The nanobody in this study covered a stretch of strands on the antirestriction protein ArdA from Eubacteriales, along with neighboring loops and a patch of helix. The surface mixed acidic and basic side chains with exposed aromatic rings.

The target sequence, possibly a single domain of the protein, was: MLKLKAGCTVPFPEKLSEGYTYDEPWFQANVDADKIERVIAHFISLHNEPLFFILELPTNFKYETETAPGEVECLHKDIYYIDGCTQETALAILEKAAELLINDGMAEFGFGCHASKDEIMAGKYNVVDIYTHDKDLYDGFFETHGIERTEPLVTAWQTFSEEHYGECSRIDTDGKSVYDIPEMLKDRGIYFAERRER

The starting nanobody was: DVQLQASGGGSVQAGGSLRLSCVASQNIENFKNVGWYRQVPGSQRERVALIFRISFFYAGSVEGRFTISRDNAKNSIYLQMNNLKPEDSAVYYCRAVDDYDYWGQGTQVTVSS

In silico complex, binder last:
Amino acid sequence: MLKLKAGCTVPFPEKLSEGYTYDEPWFQANVDADKIERVIAHFISLHNEPLFFILELPTNFKYETETAPGEVECLHKDIYYIDGCTQETALAILEKAAELLINDGMAEFGFGCHASKDEIMAGKYNVVDIYTHDKDLYDGFFETHGIERTEPLVTAWQTFSEEHYGECSRIDTDGKSVYDIPEMLKDRGIYFAERRER
Amino acid sequence: DVQLQASGGGSVQAGGSLRLSCVASQNIENFKNVGWYRQVPGSQRERVALIFRISFFYAGSVEGRFTISRDNAKNSIYLQMNNLKPEDSAVYYCRAVDDYDYWGQGTQVTVSS
């Protein structure tokens, strides 16, 4: 059974387990909440510098009501980046922010490689996506973490209906929320890139 | 709910060109990826071209002949198909992926020799 992120609940948790699938050019995985950080750290260590960090924060100030099965209506999404990271800097960013980001049910974040354009994103309901131009780089990648290839993969999104859907919530950790992360990382060069309206 | 409306298919002679269009009902920048797939009867759908952020992925059989693009202001995705071959004949589907898969209704492309 999948170990859910603290910030989410699902109607049919018994249908969910760790696993990954590949549909070129991307891997999709269900990842236990306590493995998400090390899976991302593994991605960082595989790629040449420079790397980038991406953070996607939905609007904080409004009640977020699910408008479709598993979908939360947000008025906008704020996109932040840190560019030009060494592997060491990327790992330090992850270490500093991962607990907040992984516990929170609504924020999404990840890392990418500027040169290869490969990217990892940790999304809602324990779904982790990797986009890659070189699938062979990931031979054994998920298996190292005990995550097996599963065809078909069932994510939480595929278990939702109008009558039974998941919920995502904000989770504060040690008095901070994901909305404090831009200030926490200001000395690392985080910048606001754009606001995307829904 | 997201709706995708594909258009631009038709019949052409080998060596000809077509441009497919797909209009989305919402902002296409918010999808994890957008792209074009095709299907010949009796086969699985296959990826033709995909956009992920600023990266472009093409099937080897179409590389150099097809170009995927998007126009965010029009919530539209395009596939420019040049130097068409009979083996390109298929129903072409646009796809957008966020946490769910969304598929257009398809548009038929027929290339005659």
């Amino acid at each position: 059974m999948l170990k859910l992120k603290a910030g989410c609940t699902v109607p049919f948790p018994e249908k969910l387990s760790e696993g990954y699938t590949y549909d070129e050019p991307w891997f999709q995985a269900n990842v236990d909440a306590d493995k998400i950080e090390r899976v991302i750290a593994h991605f960082i260590s595989l790629h040449n510098e420079p790397l980038f960090f991406i953070l996607e924060l939905p609007t904080n100030f409004k009640y977020e009501t699910e408008t479709a099965p598993g979908e939360v209506e947000c008025l906008h999404k704020d996109i932040y980046y840190i560019d030009g990271c060494t592997q060491e800097t990327a790992l330090a960013i992850l270490e500093k922010a991962a607990e907040l980001l992984i516990n929170d049910g609504m924020a999404e974040f990840g890392f990418g490689c500027h040169a290869s354009k490969d990217e990892i994103m940790a999304g809602k309901y324990n779904v982790v996506d990797i986009y890659t131009h070189d699938k062979d780089l990931y031979d054994g990648f998920f298996e190292t973490h005990g995550i097996e290839r599963t065809e078909p993969l069932v994510t939480a999104w595929q278990t939702f209906s109008e009558e039974h859907y998941g919920e995502c919530s904000r989770i504060d950790t040690d008095g901070k929320s994901v909305y404090d992360i831009p200030e926490m990382l200001k000395d690392r060069g985080i910048y606001f890139a754009e606001r995307r309206e829904r | 709910d997201v709706q995708l409306q594909a258009s631009g298919g038709g019949s052409v002679q080998a060596g000809g060109s077509l441009r497919l269009s797909c209009v989305a009902s919402q902002n296409i920048e918010n999808f994890k990826n957008v792209g074009w797939y095709r299907q010949v009867p009796g086969s699985q759908r296959e990826r033709v071209a995909l956009i992920f952020r600023i990266s472009f992925f093409y099937a080897g059989s179409v590389e150099g002949r097809f170009t995927i693009s998007r126009d965010n202001a029009k919530n539209s995705i395009y596939l420019q198909m040049n130097n068409l071959k009979p083996e390109d004949s298929a129903v072409y589907y646009c796809r957008a992926v966020d946490d769910y898969d969304y598929w257009g209704q398809g548009t038929q492309v027929t290339v005659s020799s």

Residues are numbered sequentially along each chain, without a standard antibody scheme. All structures and binding outcomes described here came from computational prediction, and none was measured. Each step mutated the template, the best design up to that point, and was compared with it.

The first step, N33L in CDR1, was predicted to bind more weakly. The asparagine had rested against target Y131 and hydrogen bonded to it, whereas leucine lay against target P25 instead. Leucine has no polar group to offer a tyrosine hydroxyl, which probably accounted for the loss.

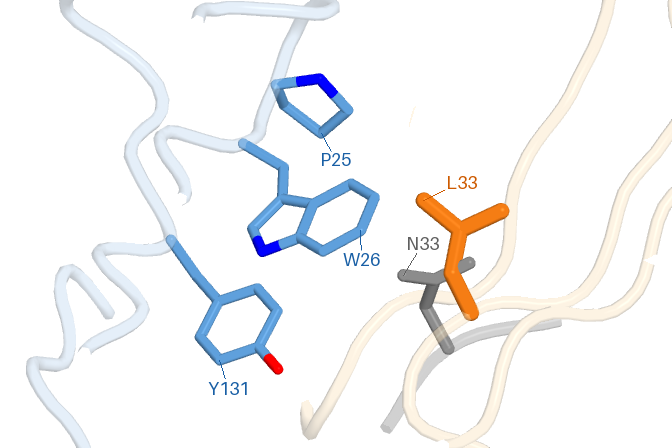
N33L is shown near target P25, W26 and Y131, with the old side chain in gray, the new one in orange and target residues in blue. In every panel, a dashed line is a polar contact in that particular model; the text follows the consensus of the predictions, so the two can differ.

D99I in CDR3 brought a large predicted loss. The aspartate had leaned on target W157 while sitting near the like charge of target E108. Isoleucine removed that charge, but the complex could no longer be modelled with confidence. A branched, nonpolar side chain may have been a poor fit for this partly polar spot.

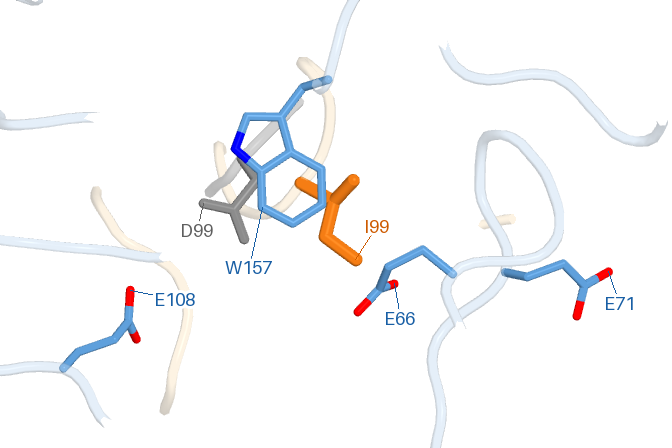
D99I is shown with target E66, E71, E108 and W157.

With Y100S, one position along in CDR3, predicted affinity decreased sharply. The tyrosine had been packed against target W157, and the serine variant found no reliable binding arrangement. Serine is too small to cover a tryptophan ring, which suggested that the complex depended on this aromatic contact.

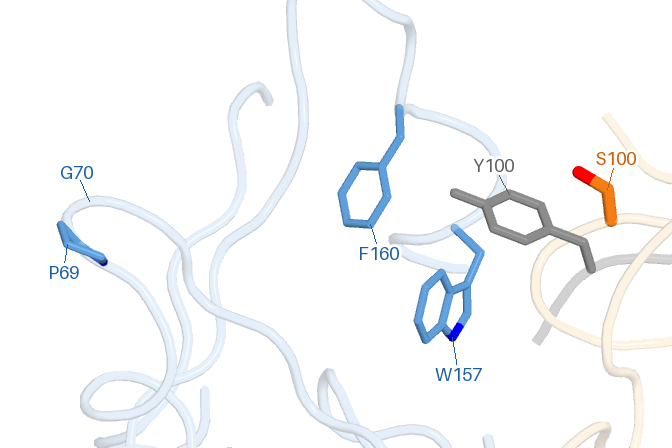
Y100S is shown with target P69, G70, W157 and F160.

D99N came out ahead in the prediction. Asparagine kept the packing on target W157, added a hydrogen bond to it, and bonded through its own backbone to target Q158. The repulsion from target E108 was gone as well. Since isoleucine had also removed the charge, the likely advantage of asparagine was that it did so while keeping the shape and polarity of aspartate. This design became the template.

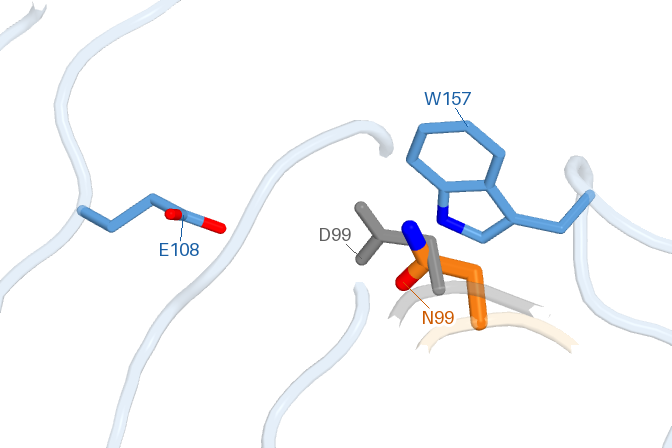
D99N is shown with target E108 and W157.

The CDR2 pair F52E+F57I was predicted to bind far more weakly. Binder F52 had lain against target P25, Y131 and H133, and binder F57 against target E24. The variant gave no trustworthy pose. Placing a carboxylate among those rings was plausibly costly, although the effect could not be separated from that of the other mutation.

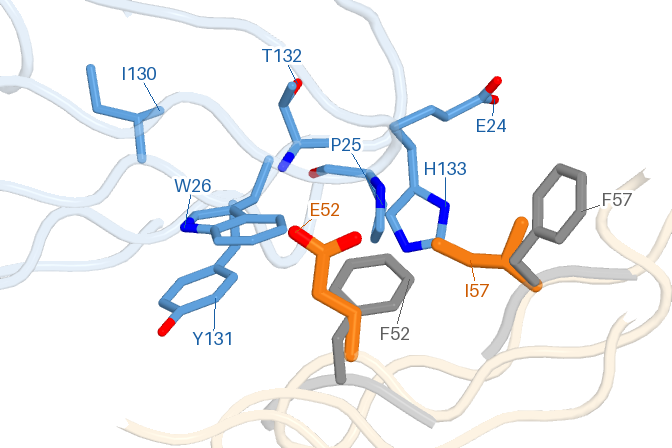
F52E+F57I is laid onto the earlier design's pose, near target E24, P25, Y131 and H133.

L50F+Y100F, in CDR2 and CDR3, fell well behind in the prediction. Both phenylalanines kept the packing of the residues they replaced, on target P25 and W157 respectively. Without the tyrosine hydroxyl, however, position 100 no longer hydrogen bonded to the backbone of W157, and binder N30 lost contacts with target K77 and R196. The missing hydroxyl or the added bulk at position 50 could have been responsible.

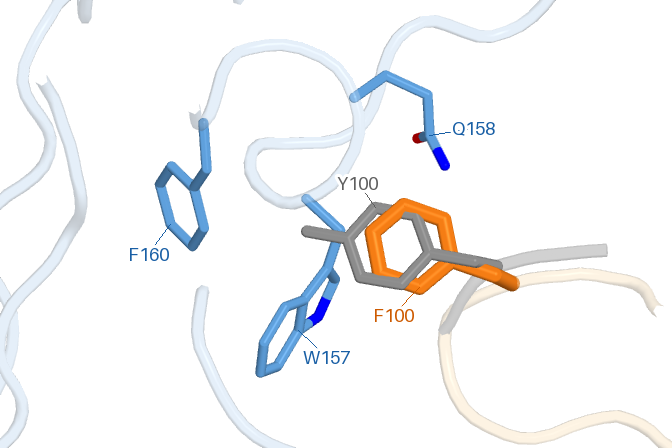
Y100F is shown with target W157, Q158 and F160.

Predicted affinity decreased with N30Q+K32Y in CDR1. Binder N30 had hydrogen bonded to target K77, R196 and the backbone of E197, but glutamine only grazed the target. Binder K32 had formed a salt bridge with target D129, while tyrosine bonded to target E56 and R196 instead. The whole nanobody shifted, and its framework R47 lost bonds to target D23 and E24. The new contacts apparently did not make up for the old ones.

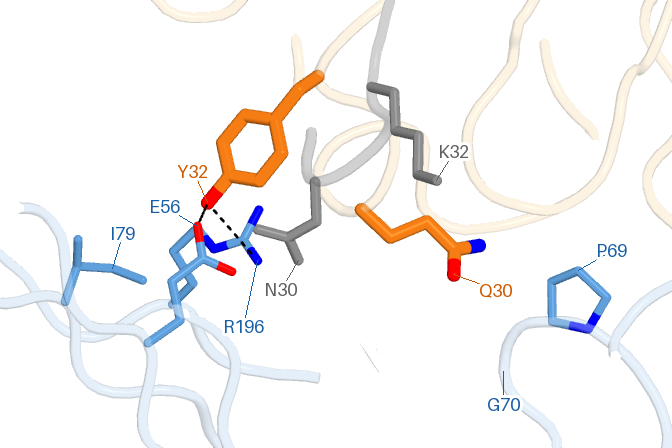
N30Q+K32Y is shown with the old binder laid onto the new pose, near target E56, G70 and R196.

F52W left predicted affinity essentially unchanged. Tryptophan preserved the phenylalanine's contacts with target P25, Y131 and H133 and also reached target E119. Elsewhere, binder N33 gained contact with target Y131 while binder N30 lost some with target K77 and R196. The site evidently had room for a larger ring, but without a clear benefit the template kept its phenylalanine.

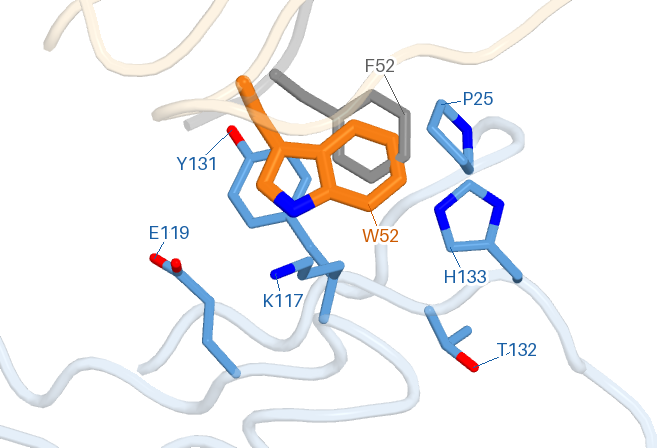
F52W is shown with target P25, E119, Y131 and H133.

The next step, R53Y+F56Y in CDR2, produced a steep predicted loss. Binder R53 had formed salt bridges with target E56 and E119. Tyrosine packed on target I54, E119, M121 and Y131 and hydrogen bonded to E56, but it could not balance the acidic pair. Position 56 only brushed target H133 with either ring, so the lost positive charge was the likelier cause, though it was not tested alone.

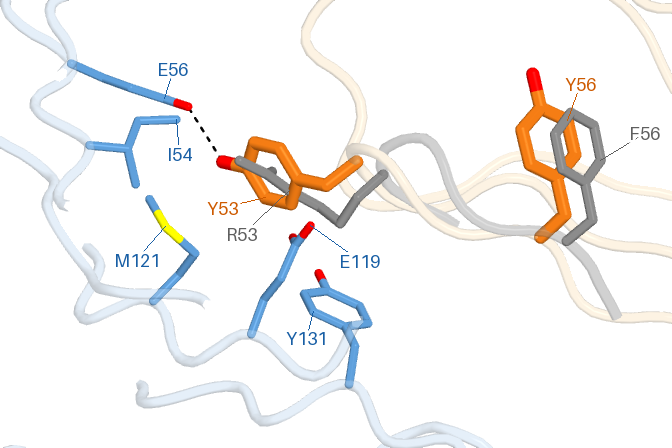
R53Y+F56Y is shown with target I54, E56, E119, M121 and Y131.

I54L in the binder's CDR2 made no real difference to the prediction. Neither isoleucine nor leucine held a steady contact with the target, so exchanging these similar side chains had little to act on. The template was retained.

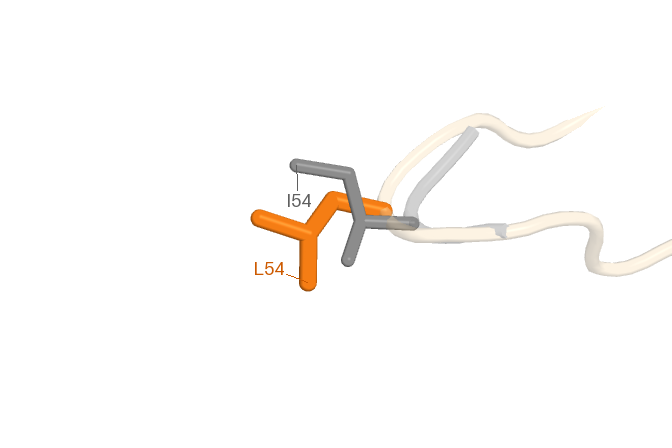
I54L is shown with no target residue close enough to be drawn.

N33H+S55G, in CDR1 and CDR2, was predicted to bind more tightly. In the current template, binder N33 made only a glancing contact with target W26. Histidine packed against both W26 and target Y131 and hydrogen bonded to the latter, supplying the polar group that leucine had lacked. Glycine gave up the serine's packing on target K117 and H133 and its hydrogen bond to H133, though it may have let the loop settle more freely. The share of each mutation was unknown, and both entered the template.

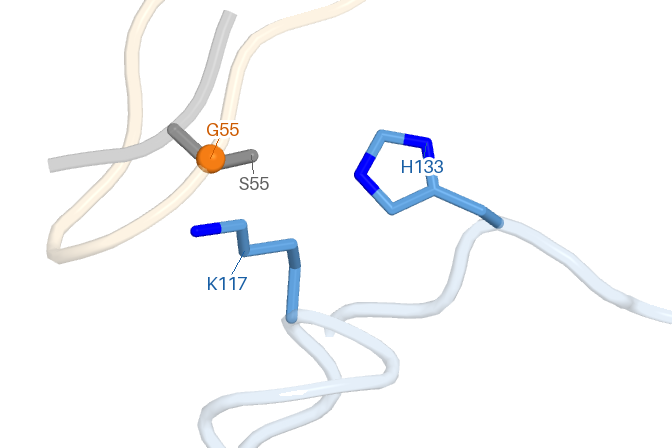
S55G is shown with target K117 and H133.

K32P in CDR1 lowered predicted affinity greatly. Proline touched target Y131 but could not replace the lysine's salt bridge with target D129. Next door, binder H33 lost its packing on target W26 and its hydrogen bond to Y131. Proline restricts the backbone, so it probably disturbed the loop in addition to removing a useful charge.

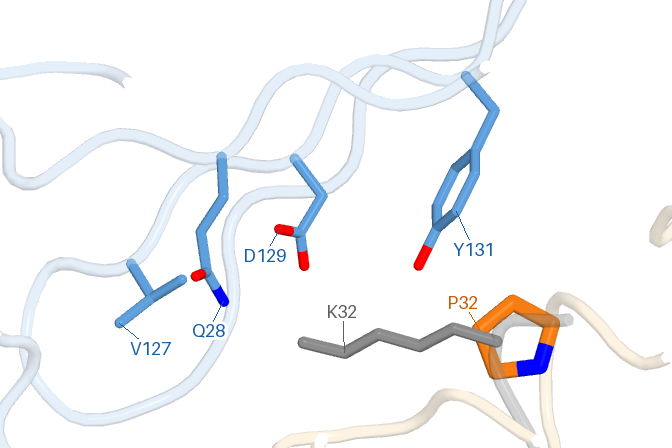
K32P is shown with target Q28, V127, D129 and Y131.

F52I+N99T, in CDR2 and CDR3, came out far behind in the prediction. Isoleucine still touched target Y131 but lacked the phenylalanine's reach to target P25 and H133. Threonine stayed against target W157 without the asparagine's hydrogen bond. Two separate patches thus lost contacts at once, and either might have dominated.

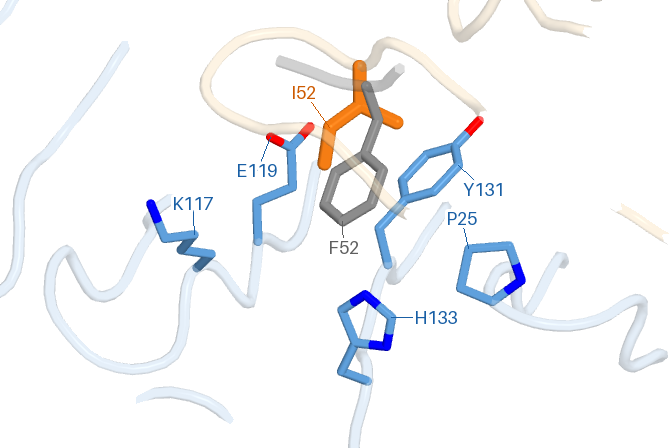
F52I is shown with target P25, Y131 and H133.

Predicted affinity increased with E29Q+F52W, in CDR1 and CDR2. Glutamine kept the packing and backbone hydrogen bond that binder E29 had made with target R196, while removing a negative charge near target E194. Tryptophan held on to target P25, Y131 and H133, and this time also packed on target K117 and hydrogen bonded to its backbone. F52W alone had been neutral on an earlier template, so the gain could have come from the glutamine, from the tryptophan in its new setting, or from both. The pair was carried forward.

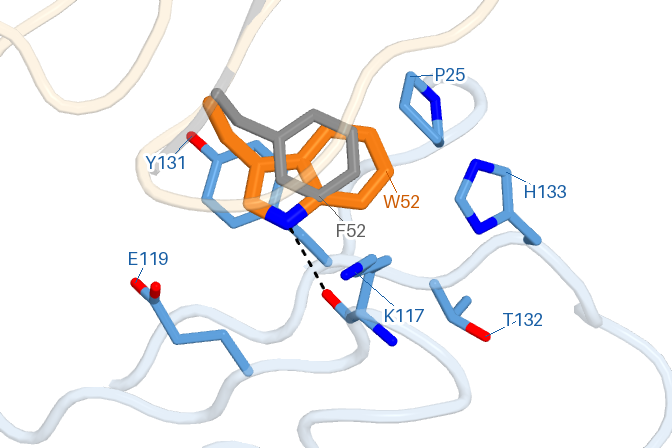
F52W is shown with target P25, K117, Y131 and H133.

N27Y+R53G, in CDR1 and CDR2, gave a predicted loss. Tyrosine lay against target E197 but lacked the asparagine's hydrogen bond to its backbone. Glycine gave up the arginine's salt bridges with target E56 and E119 and its packing on target I54, and binder W52 no longer packed on target K117. The lost polar bonds at either position may have contributed.

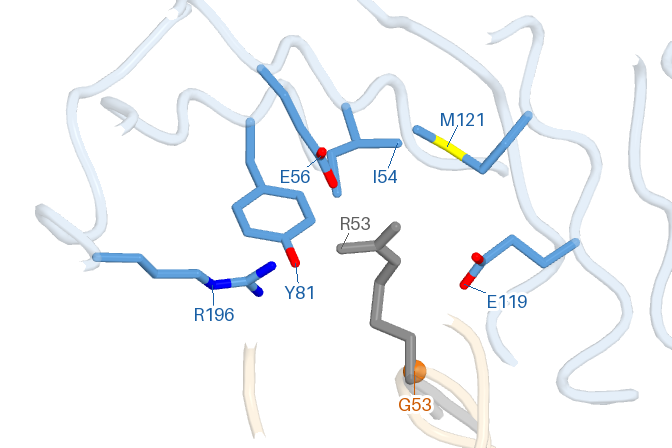
R53G is shown with target I54, E56, E119 and R196.

W52D in CDR2 was predicted to bind much more weakly. Aspartate scarcely reached target P25 and abandoned the tryptophan's contacts with target K117, Y131 and H133. Binder H33 also lost its hold on Y131, although binder R53 and I54 now touched that residue. As a single mutation, this was the clearest sign that position 52 needed a large ring more than a small, charged group.

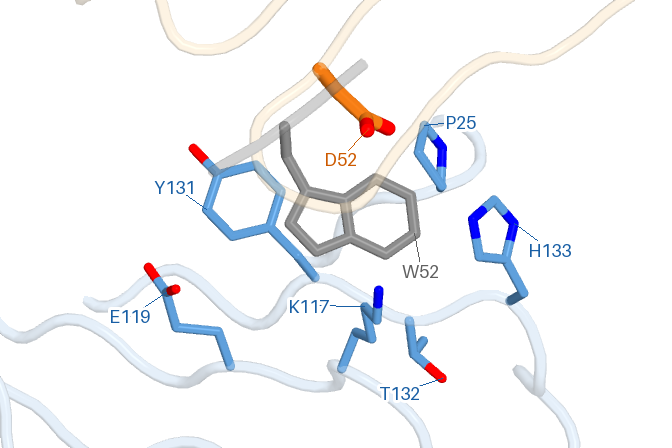
W52D is shown with target P25, K117, Y131 and H133.

R53E+Y100H, in CDR2 and CDR3, came out behind in the prediction. The arginine had sat near the like charge of target R196, and glutamate turned that into a salt bridge and added a hydrogen bond to target Y81. In exchange, the bridges to target E56 and E119 were lost. Histidine still packed on target W157 but did not bond to its backbone as the tyrosine had. The new bonds seemingly fell short of these combined losses.

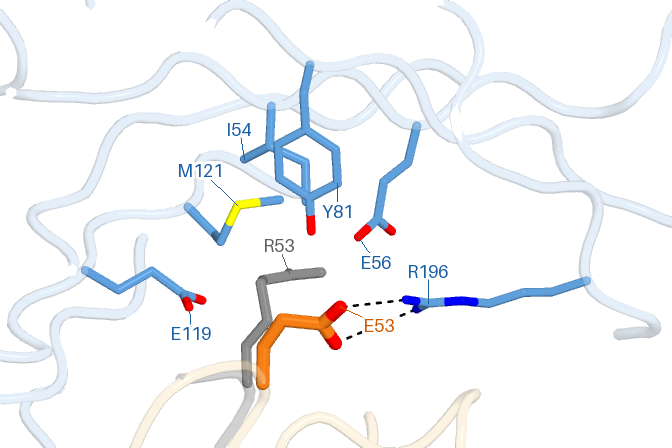
R53E is shown with target E56, Y81, E119 and R196.

The best design overall was the template carrying E29Q+N33H+F52W+S55G+D99N. It was predicted to bind far more tightly than the starting nanobody, and its interface was modelled with confidence.

Its sequence was: DVQLQASGGGSVQAGGSLRLSCVASQNIQNFKHVGWYRQVPGSQRERVALIWRIGFFYAGSVEGRFTISRDNAKNSIYLQMNNLKPEDSAVYYCRAVDNYDYWGQGTQVTVSS

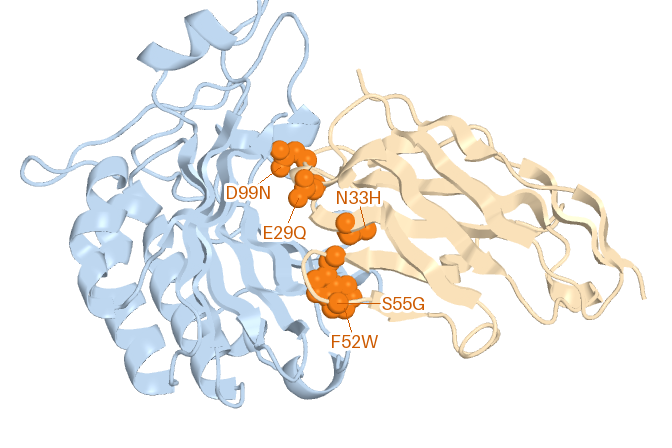
The whole final complex is shown with the target in pale blue, the binder in pale orange and the side chains that differ from the start as orange spheres.

On this target, the predictions favored rings against the exposed aromatic residues. Binder position 52 did best with tryptophan or phenylalanine beside target P25, Y131 and H133, and position 100 with a tyrosine that both covered target W157 and bonded to its backbone. Position 33 suited a side chain able to hydrogen bond to target Y131, such as histidine.

Around these rings, the predictions favored positive charge facing the target's acids, with binder K32 at D129 and binder R53 at E56 and E119, though R53 was only ever replaced alongside another mutation. Binder R47 and R95 also paired with acids around target D23 but were never varied. Neutral amides suited position 99 near target E108 and, less certainly, position 29 near target E194, while binder N27 and N30 held the backbone of target E197. The substitutions to avoid, by these predictions, were small or acidic residues in place of the key rings, purely nonpolar side chains at positions 33 and 99, and proline at position 32.